# Designing a nanobody against a VapC family toxin

The target is a bacterial VapC family toxin from a type II toxin-antitoxin system.

Target sequence: MRILLDTHIVLWALADSPRLSARAREVLTDPANDCWVSSGSVWEIVIKVALGKHHLGFPLAQLEAAIAEAGFQSLDVTMRHALAVEYVKTPHADPFDRLLLAQCEVETLRLLTTDKSLSQLHVALAC

Starting nanobody, numbered sequentially: EVQLVESGGGVVQPGGSLRLSCVASRITVSDRHMAWYRQTPGNQRDWLATILESGSTIYADSVKGRFTVSRDNAKNTVYLQMNSLRPEDTALYYCRDYEDNYWGQGTLVTVSS

Backbone model:
């Protein structure tokens, strides 16, 4: 399955957080799954760390290497992705979540998320 | 009020080993990420290794396979075991609390022939 990780899943996976559910760990470690990290999520992580809202446990400079070492693939945000945000219809999603949903539509990915407002969407994999 | 006190630094020959200790007060090392850094004069502090809240460990490429971070929760202490030491490992070594951003005062390691 081709899976895009929401930003919290990325943070928790890289920090080996107990907040990462058993279901999410099963999905991330299943060799049948191809897991992707958006550069949009990377930007959101940079913001959260700068605001003191999250602690990675290693410097931001190591973030790209940590993503690769975890076996995740990187997905750049393209003009096509940005324009596709217009067609994302979620009543409560913030700009970063809307970008991820747009990328899922354009790239045919499923979104792994713990956000209850997103997990009801057809594209979402609840964890 | 929070204090991180590093110790165990000293002079050692190339190829030698040292174990550094970081004793914490007013925080619990097992409920947060704890890290080791080092600094040479005129340079920024370099990250070396982290022990995560979970107990999992992460290393910078420059020390992977030579350094090991660990902790003793009963003593509220974080350790850095340094093996196969090289002259370029000469530095002031710091312990860091990632949750509240506390730093210790540092312990000096000198690797010289």
């Amino acid at each position: 399955m081709r899976i895009l990780l929401d930003t919290h899943i990325v943070l928790w996976a890289l920090a080996d957080s107990p907040r990462l559910s058993a279901r999410a760990r099963e999905v991330l470690t299943d060799p049948a799954n191809d897991c992707w990290v958006s550069s949009g999520s990377v930007w959101e992580i940079v913001i959260k760390v700068a605001l003191g809202k999250h602690h990675l446990g290693f410097p931001l400079a190591q973030l790209e290497a940590a993503i690769a070492e975890a076996g995740f693939q990187s997905l750049d945000v393209t003009m096509r992705h940005a324009l596709a945000v217009e067609y994302v219809k979620t009543p409560h999603a913030d700009p970063f979540d809307r970008l991820l949903l747009a990328q899922c539509e354009v790239e045919t990915l499923r979104l792994l998320t713990t956000d209850k407002s997103l997990s009801q969407l057809h594209v979402a994999l609840a964890c | 009020e929070v204090q991180l006190v590093e110790s165990g630094g000293g002079v050692v020959q190339p190829g030698g080993s040292l174990r550094l200790s970081c004793v914490a007060s007013r925080i619990t090392v097992s409920d947060r990420h704890m890290a080791w850094y080092r600094q040479t004069p005129g340079n920024q502090r370099d990250w070396l290794a982290t022990i995560l809240e979970s107990g999992s460990t992460i290393y910078a490429d420059s020390v992977k396979g030579r350094f090991t971070v660990s902790r003793d929760n009963a003593k509220n202490t974080v350790y850095l075991q340094m093996n196969s030491l090289r002259p370029e490992d000469t530095a002031l070594y710091y312990c860091r609390d990632y949750e509240d951003n506390y730093w210790g005062q540092g312990t000096l390691v000198t690797v010289s022939s």

All structures and binding changes here are computed predictions, with no confirmation by measurement.

## H33F and I58L

Problem: The nanobody's His33 (CDR1) rests on target Gly57, and its Ile58 (CDR2) on target Phe58. What happens when they become phenylalanine and leucine?

Solution: Predicted binding is much weaker, so the starting design stays. The mutant has no reliable pose to show which mutation is responsible.

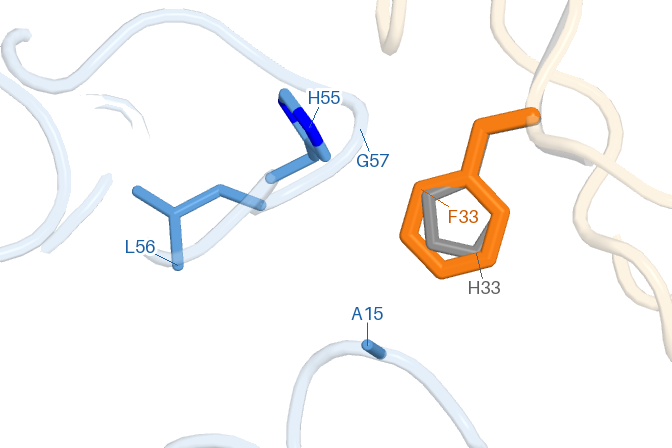
H33F is overlaid on the earlier pose near Ala15 and His55 to Gly57, with the old side chain gray, the new one orange and target residues blue. Throughout, dashed lines are the polar contacts of just the one model drawn; the discussion ignores those that don't recur across predictions.

## S56A and Y98R

Problem: Binder Ser56 (CDR2) hydrogen-bonds to target Asp16. Binder Tyr98 (CDR3) lies against target Gly57 and Phe58, its backbone bonding to target His55. How do alanine and arginine fare?

Solution: This pair is expected to reduce affinity greatly and is dropped. The pose is uncertain, but losing a hydroxyl beside Asp16 or putting charge on a nonpolar patch could be costly.

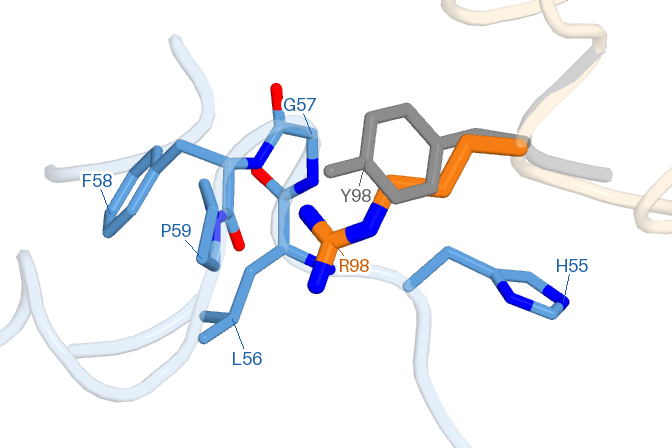
Y98R is overlaid on the earlier pose near target His55 to Pro59.

## S54Y and E99N

Problem: Binder Ser54 (CDR2) hydrogen-bonds to target Asp16, and the backbone of binder Glu99 (CDR3) to target His55. What do tyrosine and asparagine do?

Solution: The mutant is expected to be a stronger binder and becomes the best design so far. Tyr54 spreads over target Asp16, Ser17 and Pro18, while Asn99 leans on His55. The Ser56–Asp16 and Tyr98–His55 bonds disappear, but binder His33 and Tyr98 now bond to the backbones of target His55 and Phe58, respectively. Broader packing and these new bonds may outweigh the losses.

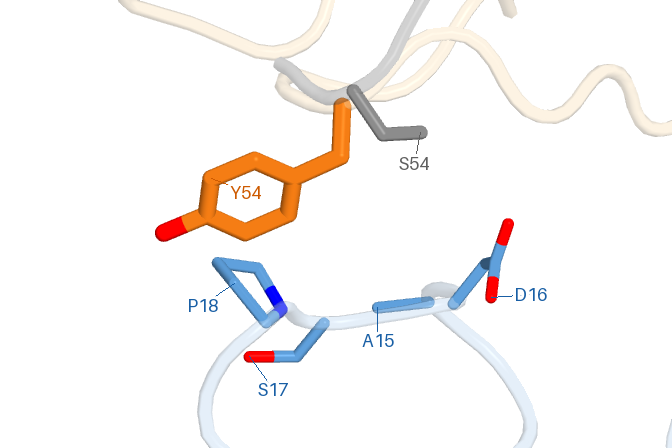
S54Y is shown with target Ala15 to Pro18.

## L52E and Y54L

Problem: Binder Leu52 (CDR2) touches target Ala15 and Gly57, and binder Tyr54 covers target Asp16 to Pro18. What follows from glutamate and leucine?

Solution: The pair is expected to be a much weaker binder and is set aside. No dependable pose emerges, though a carboxylate would plausibly suit Leu52's nonpolar surroundings poorly.

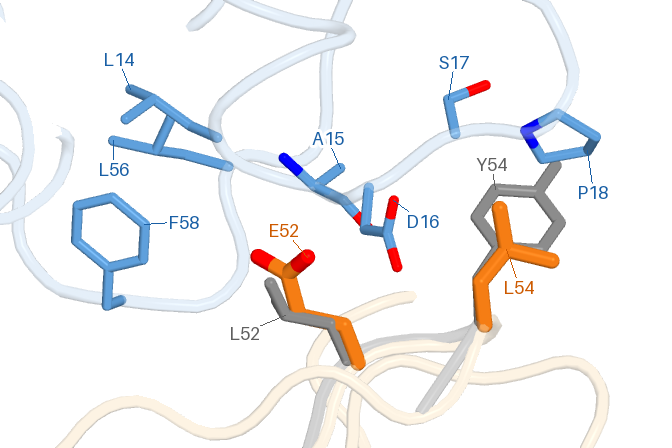
L52E and Y54L are overlaid on the earlier pose near target Leu14 to Pro18, Leu56 and Phe58.

## Y54F and Y98Q

Problem: Binder Tyr54 covers target Asp16 to Pro18. Binder Tyr98 contacts target Gly57 and Phe58, bonding to the latter's backbone. How do phenylalanine and glutamine compare?

Solution: Predicted binding is far weaker, and neither mutation is kept. Phe54 loses Asp16, although binder Ser56 regains its bond there, and Gln98 touches only Gly57. The lost contacts may contribute.

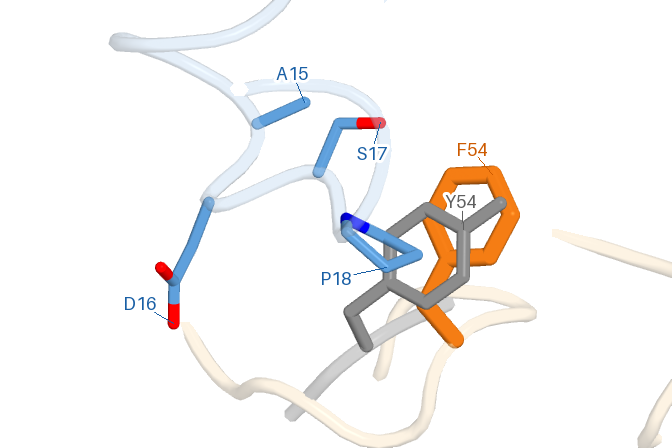
Y54F is shown with target Ala15 to Pro18.

## H33Y and L52M

Problem: Binder His33 touches target His55 and Gly57 and bonds to the His55 backbone. Binder Leu52 meets target Ala15 and Gly57. What do tyrosine and methionine change?

Solution: They are expected to reduce affinity and are discarded. Tyr33 keeps the packing without the bond, Met52 loses Gly57, and binder Tyr98 loses its bond to target Phe58. New bonds from binder Tyr54 and Ser56 to target Ala15 and Asp16 apparently do not compensate.

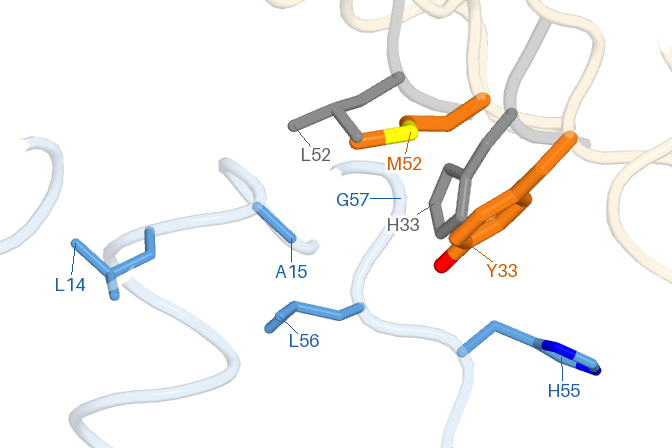
H33Y and L52M are shown with target Leu14, Ala15 and His55 to Gly57.

## Y54L and N99L

Problem: Binder Tyr54 lies along target Asp16 to Pro18, and binder Asn99 against target His55. What if both become leucine?

Solution: Predicted binding is much weaker, leaving the best design so far unchanged. The mutant cannot be placed reliably, but leucine may be a poor partner for these partly polar surfaces.

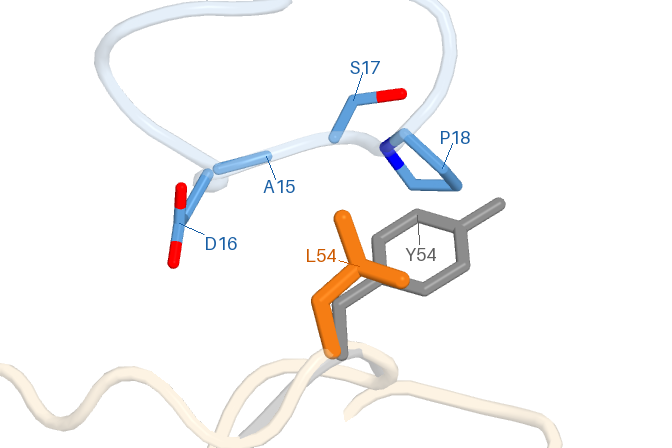
Y54L is overlaid on the earlier pose near target Ala15 to Pro18.

## Y54L and S56N

Problem: Binder Tyr54 covers target Asp16 to Pro18, while binder Ser56 only grazes target Ala15 and Asp16. How do leucine and asparagine fare?

Solution: This mutant is expected to be a far weaker binder and is dropped. Asn56 bonds to the Ala15 backbone, but Leu54 reaches only Ser17 and Pro18. Leaving Asp16 without a polar partner may be the cost.

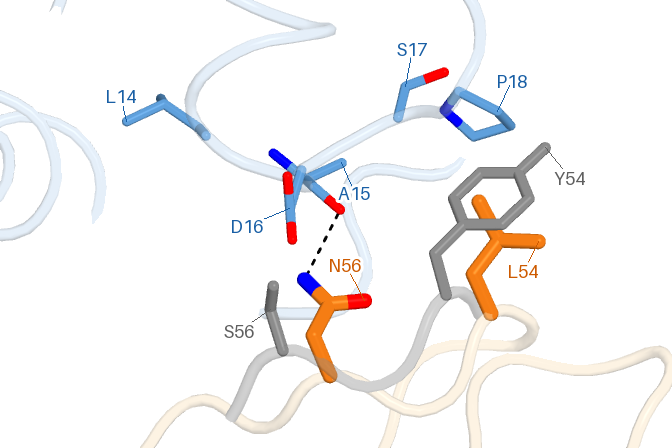
Y54L and S56N are shown with target Leu14 to Pro18.

## H33N and Y98F

Problem: Binder His33 bonds to the backbone of target His55, and binder Tyr98 to that of target Phe58. Both also touch target Gly57. What do asparagine and phenylalanine do?

Solution: The mutations are expected to reduce affinity sharply and are not retained. Asn33 keeps its bond but stops packing against His55. Phe98 spans target Leu56 to Pro59 without the hydrogen bond, and binder Asn99 gains a backbone bond to His55. These mixed changes do not explain so large a drop.

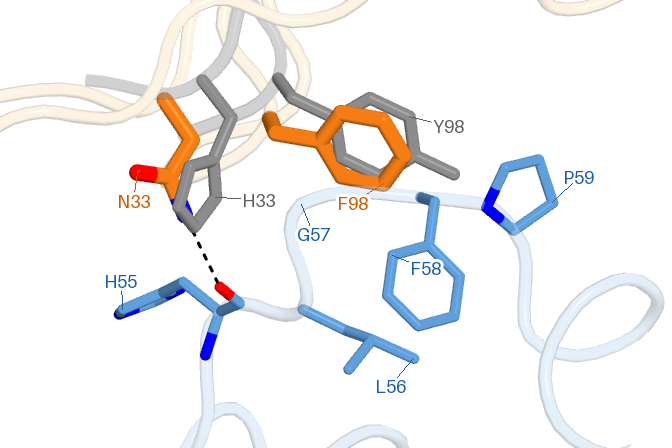
H33N and Y98F are shown with target His55 to Pro59.

## L52F and Y98T

Problem: Binder Leu52 touches target Ala15 and Gly57, while binder Tyr98 rests on target Gly57 and bonds to the target's Phe58 backbone. What follows from phenylalanine and threonine?

Solution: Predicted binding is stronger, making this the best design so far. Phe52 contacts Ala15 and Phe58, whereas Thr98 touches only Gly57. The new ring may make up for the packing on Phe58 that Tyr98 provided, though neither mutation is tested alone.

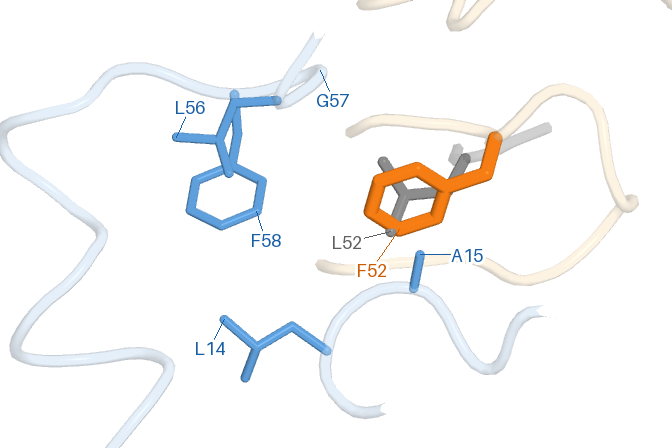
L52F is shown with target Leu14, Ala15 and Leu56 to Phe58.

## T50K and T98I

Problem: Binder Thr50 (CDR2) and Thr98 both sit against target Gly57, with Thr50 bonding to its backbone. How do lysine and isoleucine compare?

Solution: The mutant is expected to be a much weaker binder, so both threonines stay. Its pose is unresolved, but a long, charged lysine may not fit where threonine approaches the backbone closely.

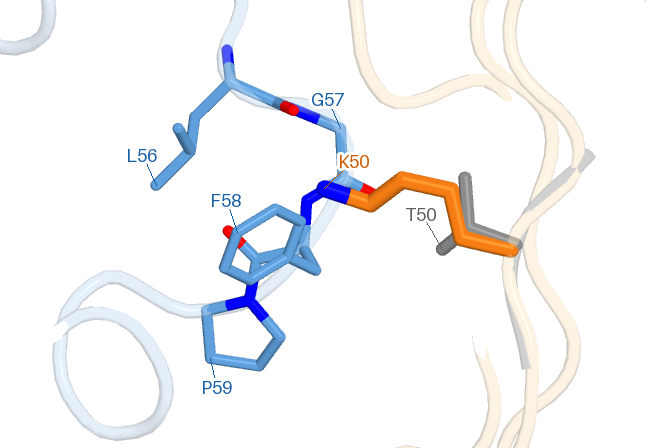
T50K is overlaid on the earlier pose near target Leu56 to Pro59.

## H33S and S56W

Problem: Binder His33 bonds to target His55 and touches target Gly57. Binder Ser56 now bonds to the backbone of target Ala15, beside Asp16. What happens with serine and tryptophan?

Solution: Predicted binding is far weaker, and the pair is discarded. With no trustworthy pose, one can only suspect that Ser33 is too short or Trp56 too bulky.

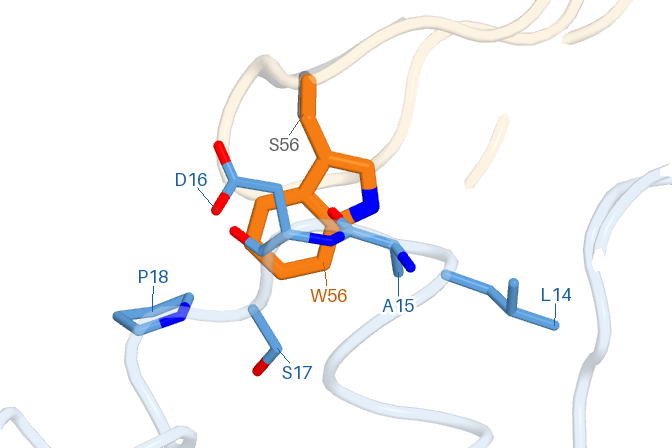
S56W is overlaid on the earlier pose near target Leu14 to Pro18.

## Y54S and T98W

Problem: Binder Tyr54 now touches target Ala15, Ser17 and Pro18, and binder Thr98 only target Gly57. What do serine and tryptophan change?

Solution: Together they are expected to enhance affinity, and the mutant becomes the best design so far. Ser54, the starting residue, bonds to the backbone of target Ala15 and Asp16, and binder Ser56 switches its bond from Ala15 to Asp16. Trp98 covers target His55, Gly57, Phe58 and Pro59. The gain may come from combining polar contacts on one loop with broad packing on the other.

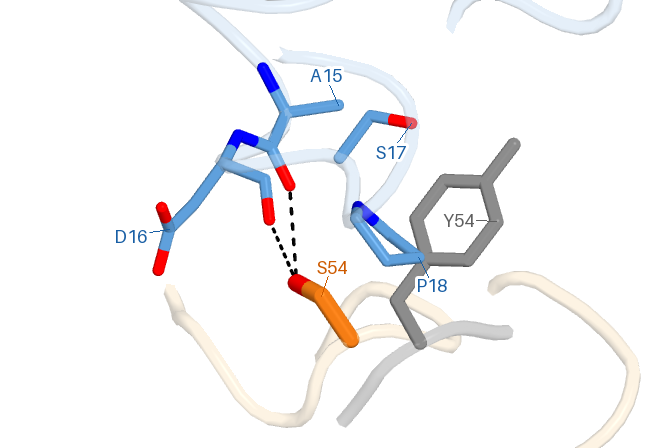
Y54S is shown with target Ala15 to Pro18.

## H33F and F52Y

Problem: Binder His33 bonds to the backbone of target His55, and binder Phe52 now nestles among target Leu14, Ala15, Gly57 and Phe58. How do phenylalanine and tyrosine fare?

Solution: Predicted binding is weaker, so neither is kept. Phe33 touches Ala15 and His55 to Gly57 but cannot make histidine's bond. Tyr52 bonds to the backbone of target Leu56 and packs only against Ala15, while binder Ser54 trades its Ala15 bond for one to target Asp16. The lost His55 bond and thinner packing at 52 may both matter.

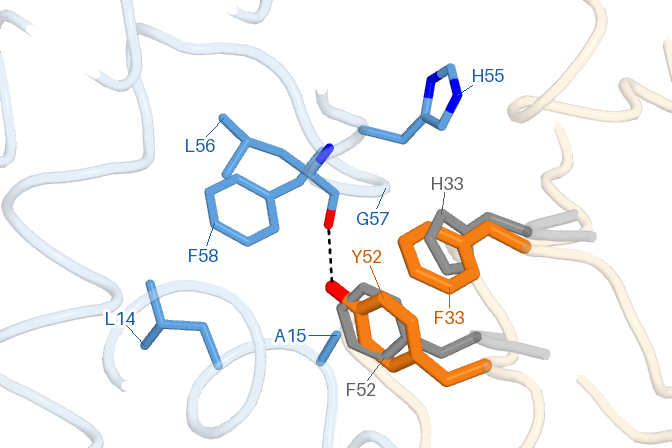
H33F and F52Y are shown with target Leu14, Ala15 and His55 to Phe58.

## F52R and N99E

Problem: Binder Phe52 lies among target Leu14, Ala15, Gly57 and Phe58, and binder Asn99 touches target His55. What do arginine and glutamate do?

Solution: They are expected to reduce affinity greatly and are dropped. No convincing pose is found, but arginine probably suits this nonpolar site poorly.

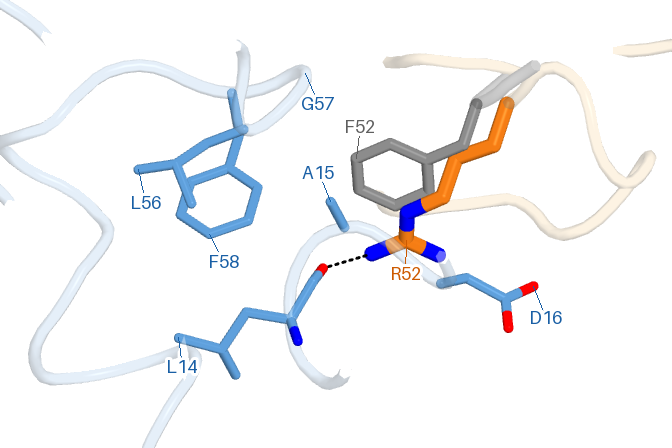
F52R is shown with target Leu14 to Asp16 and Leu56 to Phe58.

## S56E and W98E

Problem: Binder Ser56 bonds to target Asp16, and binder Trp98 covers target His55 and Gly57 to Pro59. What if both become glutamate?

Solution: This mutant is expected to be a much weaker binder and is not kept. Its pose is uncertain, but Glu56 could repel Asp16, and Glu98 removes a broad aromatic surface.

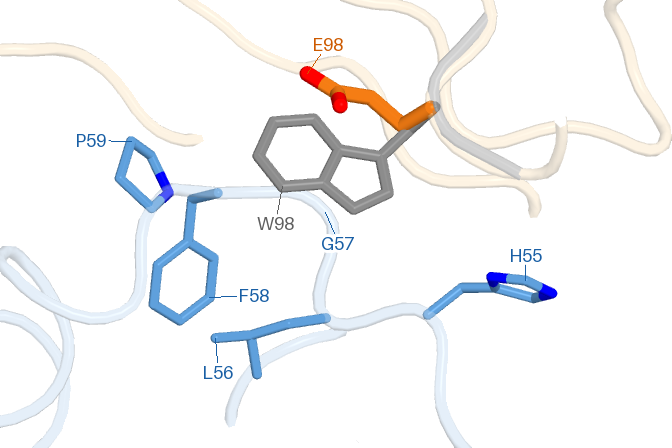
W98E is overlaid on the earlier pose near target His55 to Pro59.

## What the predictions favor

The best design overall carries L52F, Y98W and E99N. It has a confidently modelled interface and is expected to be a much stronger binder than the start.

Final sequence: EVQLVESGGGVVQPGGSLRLSCVASRITVSDRHMAWYRQTPGNQRDWLATIFESGSTIYADSVKGRFTVSRDNAKNTVYLQMNSLRPEDTALYYCRDWNDNYWGQGTLVTVSS

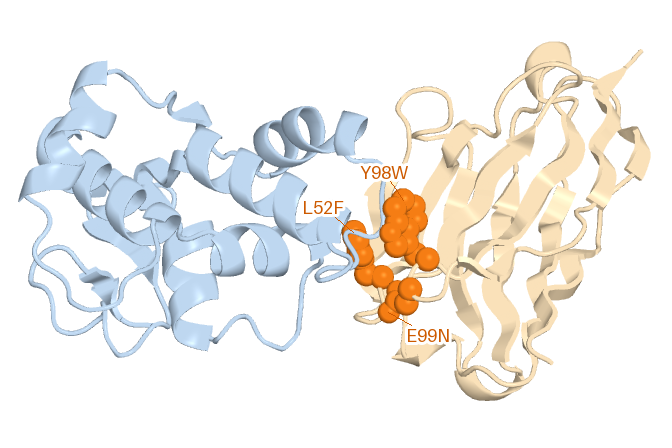
The final complex shows the target in pale blue, the binder in pale orange and the side chains that differ from the start as orange spheres.

Mutations come in pairs, so preferences at single positions are inferences. Around target His55 to Pro59, the predictions favor aromatic packing from binder Phe52 and Trp98, with Phe52 also reaching target Leu14 and Ala15. A ring at 98 is neither essential nor sufficient, since threonine appears in an improved mutant and phenylalanine in a poorer one. Binder His33 and Thr50 supply hydrogen bonds to this loop's backbone, and neutral Asn99 rests on His55.

Beside target Asp16, the predictions favor hydroxyls: serine or tyrosine at binder position 54, and serine at 56. Binder Ile58 and framework Trp47 pack against target Phe58, and framework Lys64 forms a salt bridge with target Glu69, though those framework residues are never varied.

The predictions disfavor mutants that replace His33, put leucine or phenylalanine at 54, or place charged side chains at 50, 52, 56 or 98.